The target is the ACT-like domain of IlvA, the biosynthetic L-threonine dehydratase of Staphylococcus aureus. The site spans a helix, a neighbouring strand and nearby loops, and the binder is an 89-residue miniprotein.

Target sequence: HYFILNFPQRPGALREFVNDVLGPQDDITKFEYLKKSSQNTGTVIIGIQLKDHDDLIQLKQRVNHFDPSNIYINE

Starting binder: GAAEFILSLFRKYVPLSDEGAISRKNAFRIIDIMDKYPVEVRRMAAEKTGDPSYLNAPDVRVFSAAFRLYREDHLARVRAAKGGGHAHQ

Here is the predicted structure of the unmutated complex.
């Protein structure tokens, strides 16, 4: 599963993402910074692998809470 | 140099799968190393990419570079351990 985020560039945002968005058994398979998207954000493609398929809806909700502008890509 | 220092810390404290995926716990470990050695991680990224803008890059961009560079280092070591490469010389 892949998400395109406008990722906050403020201190602590990266730790917030890992703490608040990733489930305890989720793995990061891709984390690619593409470009600066504003003074305070950068565009990132993030790949996340789930161990339990039933967690996808909850993952999407957590990603949406973190970045409401995210784009989900099913691959 | 800074790259050898940081990669040695990643190898010691951040075990990856053979495919190079990073668990949530290991993502925290990379972030912890970035917080403890912020200049050194940025120097590694600048050296390995040839892009000095990493010296002042935000954490999200530095993490992206660190993730890629360490994953590449790890996968190269996995390939070498399997005996598939003969380009040592």
């Amino acid at each position: 599963h892949y998400f395109i985020l406008n990722f906050p560039q403020r201190p602590g945002a990266l730790r917030e993402f890992v703490n608040d968005v990733l489930g305890p058994q989720d793995d990061i398979t891709k984390f690619e910074y593409l470009k600066k998207s504003s003074q305070n954000t950068g565009t990132v493609i993030i790949g996340i692998q789930l161990k339990d398929h039933d967690d996808l809806i909850q993952l999407k909700q957590r990603v949406n809470h973190f970045d409401p502008s995210n784009i989900y890509i099913n691959e | 140099g800074a790259a050898e220092f940081i990669l040695s810390l990643f190898r010691k404290y951040v075990p990856l799968s053979d495919e190079g995926a990073i668990s949530r716990k290991n993502a925290f470990r990379i972030i912890d190393i970035m917080d403890k050695y912020p200049v050194e991680v940025r120097r590694m990224a600048a050296e390995k990419t040839g892009d000095p803008s990493y010296l002042n890059a935000p954490d999200v961009r530095v993490f992206s570079a660190a993730f890629r560079l360490y994953r590449e280092d790890h996968l190269a070591r996995v390939r070498a351990a399997k005996g598939g490469g003969h380009a040592h010389q």

The binder's helix 2 lies against target Leu14, Arg15, Val18 and Asn19, while its helix 5 follows the target strand from Ile28 to Tyr33. Each step makes substitutions in the baseline, the best design so far. All structures and outcomes here are computed predictions, untested by experiment.

## Step 1: I31Y and M34L

Do I31Y and M34L give better affinity than the starting binder has?

Prediction: No, far poorer affinity, so both are dropped. In helix 2, Ile31 nestles against target Leu14, Arg15 and Val18. Tyrosine loses Val18, as does binder Ala27, and binder Asp35 loses its salt bridge to target Arg15. The ring may be too bulky, though M34L, which removes a faint contact with target Leu14, could contribute.

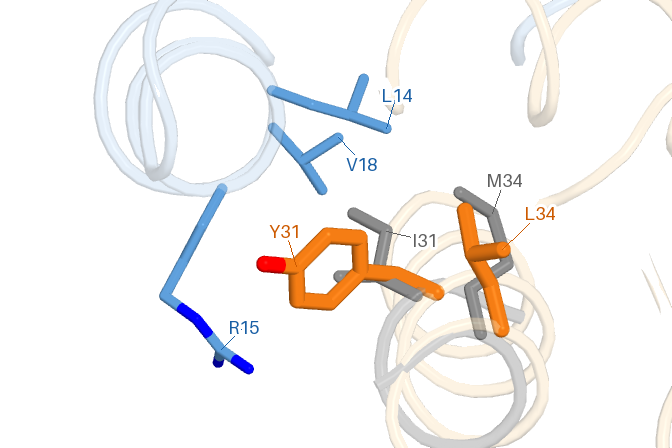
I31Y and M34L beside target Leu14, Arg15 and Val18, with old side chains gray, new ones orange and target residues blue. Dashes in these pictures mark polar contacts in a single prediction; some don't hold up in repeat predictions, and the text doesn't count them.

## Step 2: F67Y

For binding, is F67Y an improvement or a regression?

Prediction: An improvement, and it joins the baseline. In helix 5, Phe67 rests along target Ile28 through Phe31. Tyrosine stays against target Lys30 and Phe31 and adds a hydrogen bond to the Ile28 backbone, suggesting that its hydroxyl satisfies an exposed polar group on the strand.

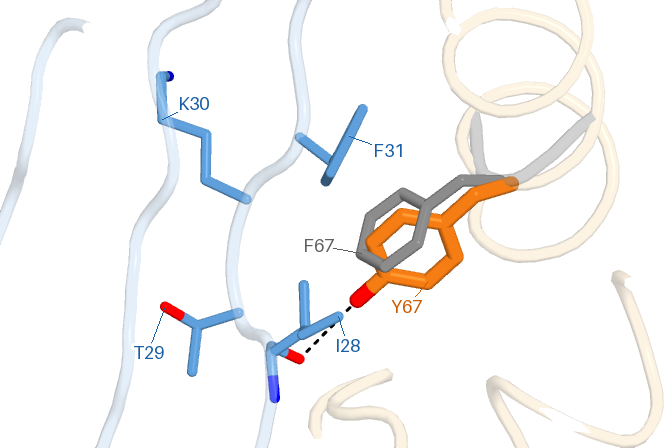
F67Y beside target Ile28, Thr29, Lys30 and Phe31.

## Step 3: I22L and R24K

With I22L and R24K, does the binder still hold on as well?

Prediction: Yes, even better, and both are carried forward. Binder loop residue 22 keeps its packing and backbone hydrogen bond with target Ile28. In helix 2, Lys24 retains arginine's hydrogen bonds to the backbone of target Asn19 and Leu22, trading the others for packing against Val18 and Asn19. The contacts do not show which substitution helps.

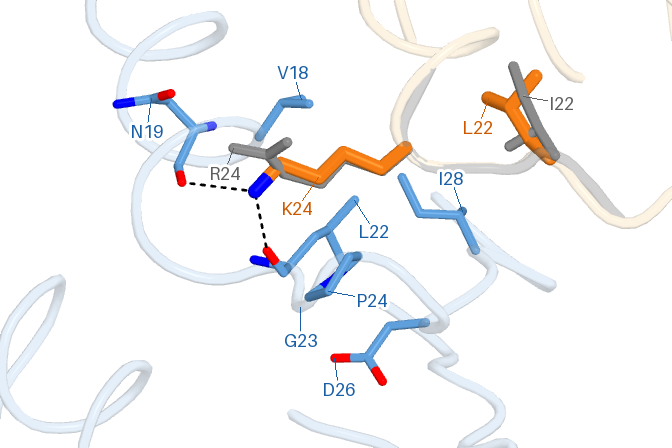
I22L and R24K near target Val18, Asn19, Leu22 and Ile28.

## Step 4: F28L and S64A

Do F28L and S64A make binding less effective?

Prediction: No, about equally effective, and the baseline stands. In helix 2, Phe28 covers target Arg15, Val18 and Asn19, while leucine reaches only Val18. In helix 5, Ala64 loses serine's hydrogen bonds to the backbone of target Phe31 and Tyr33 but still sits against both, which may suffice.

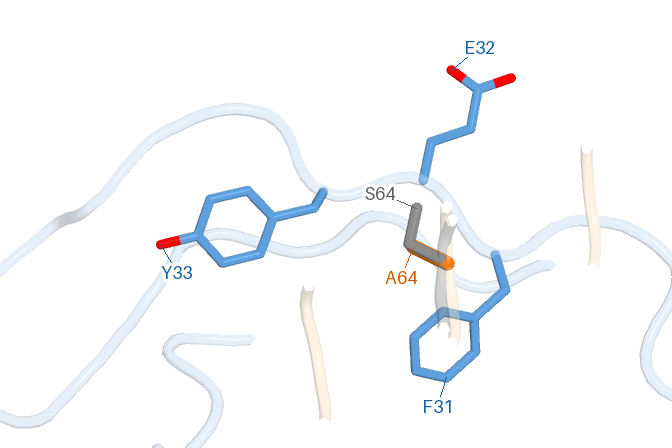
S64A beside target Phe31, Glu32 and Tyr33.

## Step 5: S64A

Is S64A alone a gain, a loss or neutral for binding?

Prediction: Neutral, so Ser64 stays. Alanine again gives up the hydrogen bonds, this time resting on target Phe31 and Glu32. The serine hydroxyl appears dispensable, perhaps because its bonds only repay the cost of shedding water.

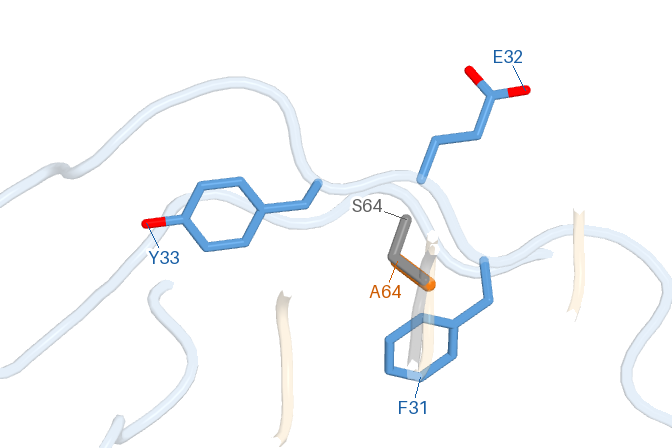
S64A with target Phe31, Glu32 and Tyr33.

## Step 6: F28S and I31V

Do F28S and I31V give better affinity than the baseline has?

Prediction: No, about equal affinity, and neither is kept. Binder Ser28 only grazes the patch that phenylalanine covers. Binder Val31 loses target Val18 but retains Leu14 and Arg15, so a smaller hydrophobic side chain seems acceptable here.

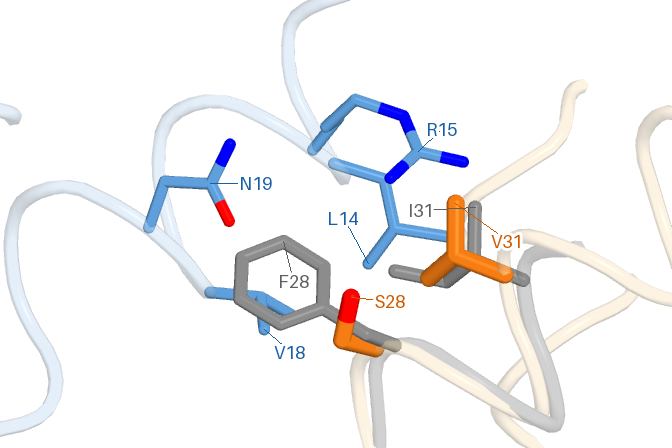
F28S and I31V near target Leu14, Arg15, Val18 and Asn19.

## Step 7: F28H and S64A

Is binding improved or set back by F28H with S64A?

Prediction: Neither; it is on par, leaving the baseline unchanged. Binder His28 keeps target Val18 and Asn19 but loses Arg15, and binder Ala64 again meets the strand without hydrogen bonds. Both positions look tolerant.

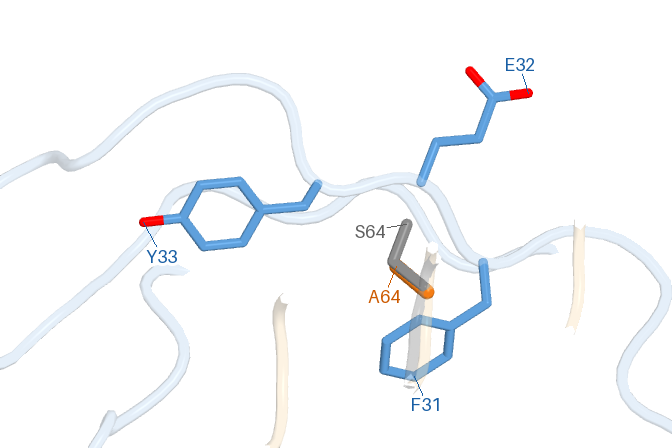
S64A against target Phe31, Glu32 and Tyr33.

## Step 8: F28L and D32E

Does the binder grip as well with F28L and D32E?

Prediction: Yes, about as well, though neither is adopted. Binder Leu28 touches only target Val18. In helix 2, the longer Glu32 fails to keep aspartate's salt bridge to target Arg15. That bridge may be expendable while binder Asp35 still pairs with the same arginine.

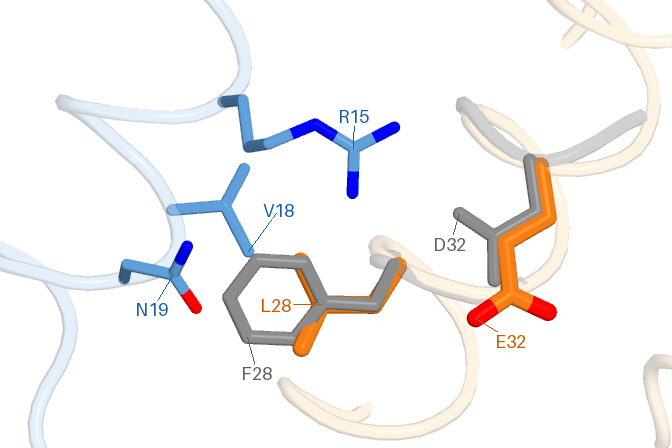
F28L and D32E near target Arg15, Val18 and Asn19.

## Step 9: K24R and Y67F

Do the reversions K24R and Y67F make the binder less effective?

Prediction: No, about equally effective, and the baseline holds. Binder Phe67 loses the hydrogen bond to target Ile28. However, binder Arg24 regains its wider hydrogen bonding, and binder Arg68 forms a salt bridge with target Glu32, which may offset the loss.

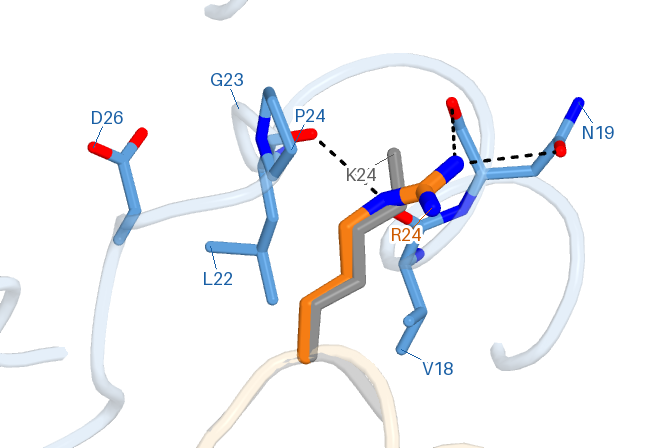
K24R near target Val18, Asn19, Leu22 and Asp26.

## Step 10: R71K

Does R71K count as a gain, a loss or neutral for binding?

Prediction: Neutral, so Arg71 remains. This helix 5 arginine only brushes target Thr29, whereas lysine hydrogen-bonds to its backbone. Binder Phe28 meanwhile loses target Arg15. A bond from such a flexible side chain may be worth little.

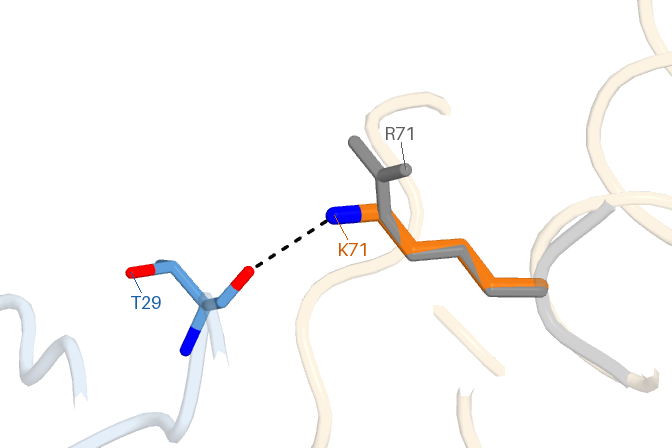
R71K beside target Thr29.

## Step 11: K24R and S64A

Do K24R and S64A raise affinity above the baseline's?

Prediction: No, affinity is about equal, and both are set aside. Binder Arg24 adds hydrogen bonds to target Val18 and Asn19, while binder Ala64 loses those to the strand. Since S64A alone is neutral, arginine and lysine seem interchangeable, hinting that I22L accounts for the gain in step 3.

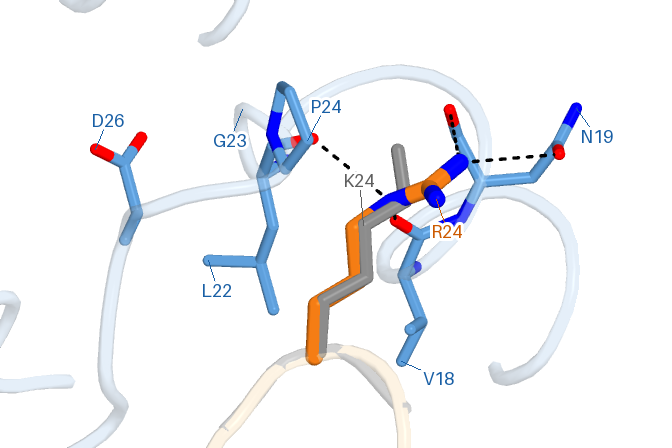
K24R with target Val18, Asn19, Leu22 and Asp26.

## Step 12: R61K

Is R61K an improvement or a regression in binding?

Prediction: Neither; it performs on par, and Arg61 stays. Both side chains lean from helix 5 onto target Tyr33, and either long, positively charged chain probably suits that aromatic ring.

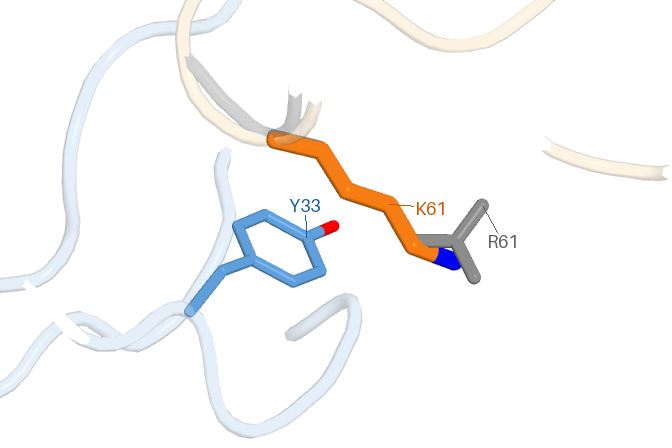
R61K beside target Tyr33.

## Step 13: L22V

Does the L22V variant hold onto the target as well as before?

Prediction: No, slightly less well, so binder Leu22 stays. Valine preserves the backbone hydrogen bond and packing with target Ile28, so these contacts do not explain the dip. Like isoleucine, it branches close to the backbone, which may suit this loop less.

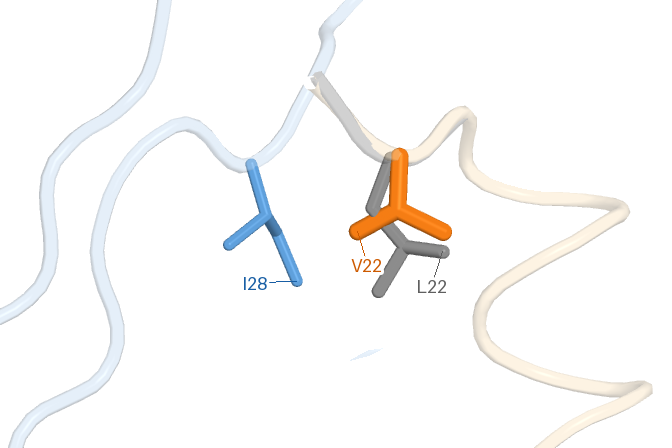
L22V beside target Ile28.

## Step 14: L22D and I31M

Do L22D and I31M render binding less effective?

Prediction: Yes, far less effective, and both are discarded. Binder Asp22 loses the hydrogen bond and packing with target Ile28, and binder Ser23 engages that backbone instead. Binder Met31 keeps isoleucine's partners. A charge disrupting the loop's hydrophobic contact is the likelier cause, although neither substitution is tested alone.

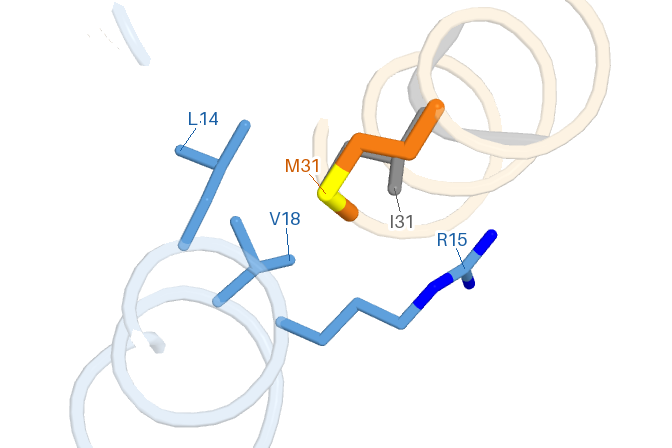
I31M beside target Leu14, Arg15 and Val18.

## Step 15: F28L

By itself, is F28L a binding gain, a loss or neutral?

Prediction: Neutral, and the baseline is retained. Leucine keeps target Val18 and gives up Arg15 and Asn19, implying that the ring's broader coverage adds little.

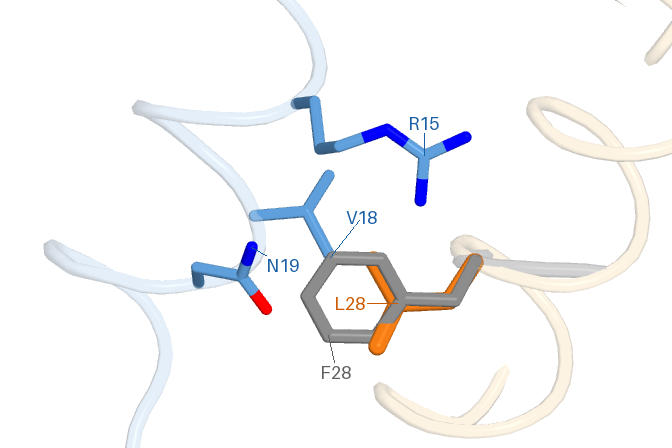
F28L beside target Arg15, Val18 and Asn19.

## Step 16: D35Y and Y67M

Do D35Y and Y67M give the binder better affinity?

Prediction: No, poorer affinity, so neither is kept. In helix 2, Tyr35 lies against target Arg15 without aspartate's salt bridge. Binder Met67 touches target Ile28 without tyrosine's hydrogen bond. Either lost polar interaction could be responsible.

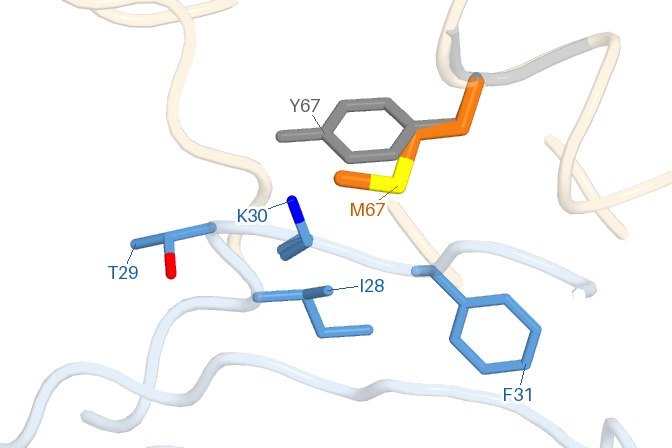
Y67M beside target Ile28, Thr29, Lys30 and Phe31.

## Step 17: N26G and F28Q

For binding, is N26G with F28Q an improvement or a regression?

Prediction: A slight improvement, and both enter the baseline. Binder Gln28 replaces the ring's packing with a hydrogen bond to target Asn19, a plausible match between amides. Position 26, also in helix 2, makes no lasting target contact before or after, but glycine could act indirectly.

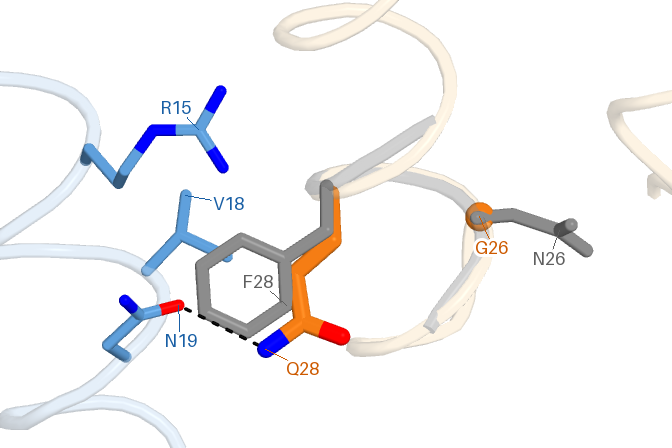
N26G and F28Q with target Arg15, Val18 and Asn19.

## Step 18: I31D and Y67I

With I31D and Y67I, does the binder hold on as well as before?

Prediction: No, it holds on less well, and both are dropped. Binder Asp31 gains a salt bridge to target Arg15 but abandons Leu14 and Val18. Binder Ile67 keeps only target Phe31, losing the hydrogen bond to Ile28. The new charge pair apparently cannot repay these combined losses.

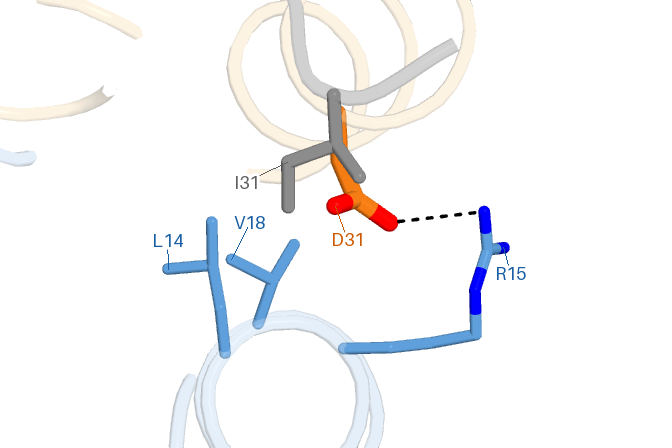
I31D beside target Leu14, Arg15 and Val18.

## What does this target want from a binder?

The best design comes from step 17 and carries I22L, R24K, N26G, F28Q and F67Y. It is predicted to bind far better than the start, with a confidently modelled interface.

Final binder: GAAEFILSLFRKYVPLSDEGALSKKGAQRIIDIMDKYPVEVRRMAAEKTGDPSYLNAPDVRVFSAAYRLYREDHLARVRAAKGGGHAHQ

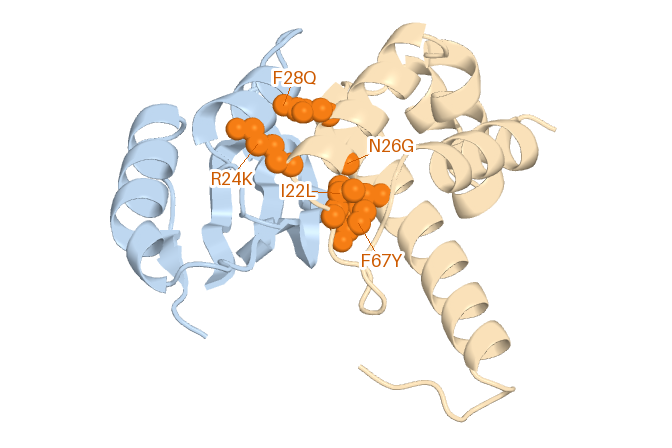
The final complex, with the target pale blue, the binder pale orange and side chains that differ from the start as orange spheres.

Along the target strand, the predictions favor leucine at binder position 22 and tyrosine at 67, both packing against target Ile28 and hydrogen-bonding to its backbone. Binder Val60 and Phe63 add hydrophobic contact around target Phe31, though neither is varied. Serine or alanine serves at 64, and arginine or lysine at 61 and 71.

Against the target helix, they favor a compact hydrophobic residue at binder position 31, lysine or arginine at 24, and probably aspartate at 35 to pair with target Arg15. Position 28 is permissive, with a slight edge for glutamine when accompanied by binder Gly26.

The predictions mildly disfavor valine at 22. On the evidence of paired substitutions only, they also argue against aspartate at 22, tyrosine or aspartate at 31, tyrosine at 35, and methionine or isoleucine at 67.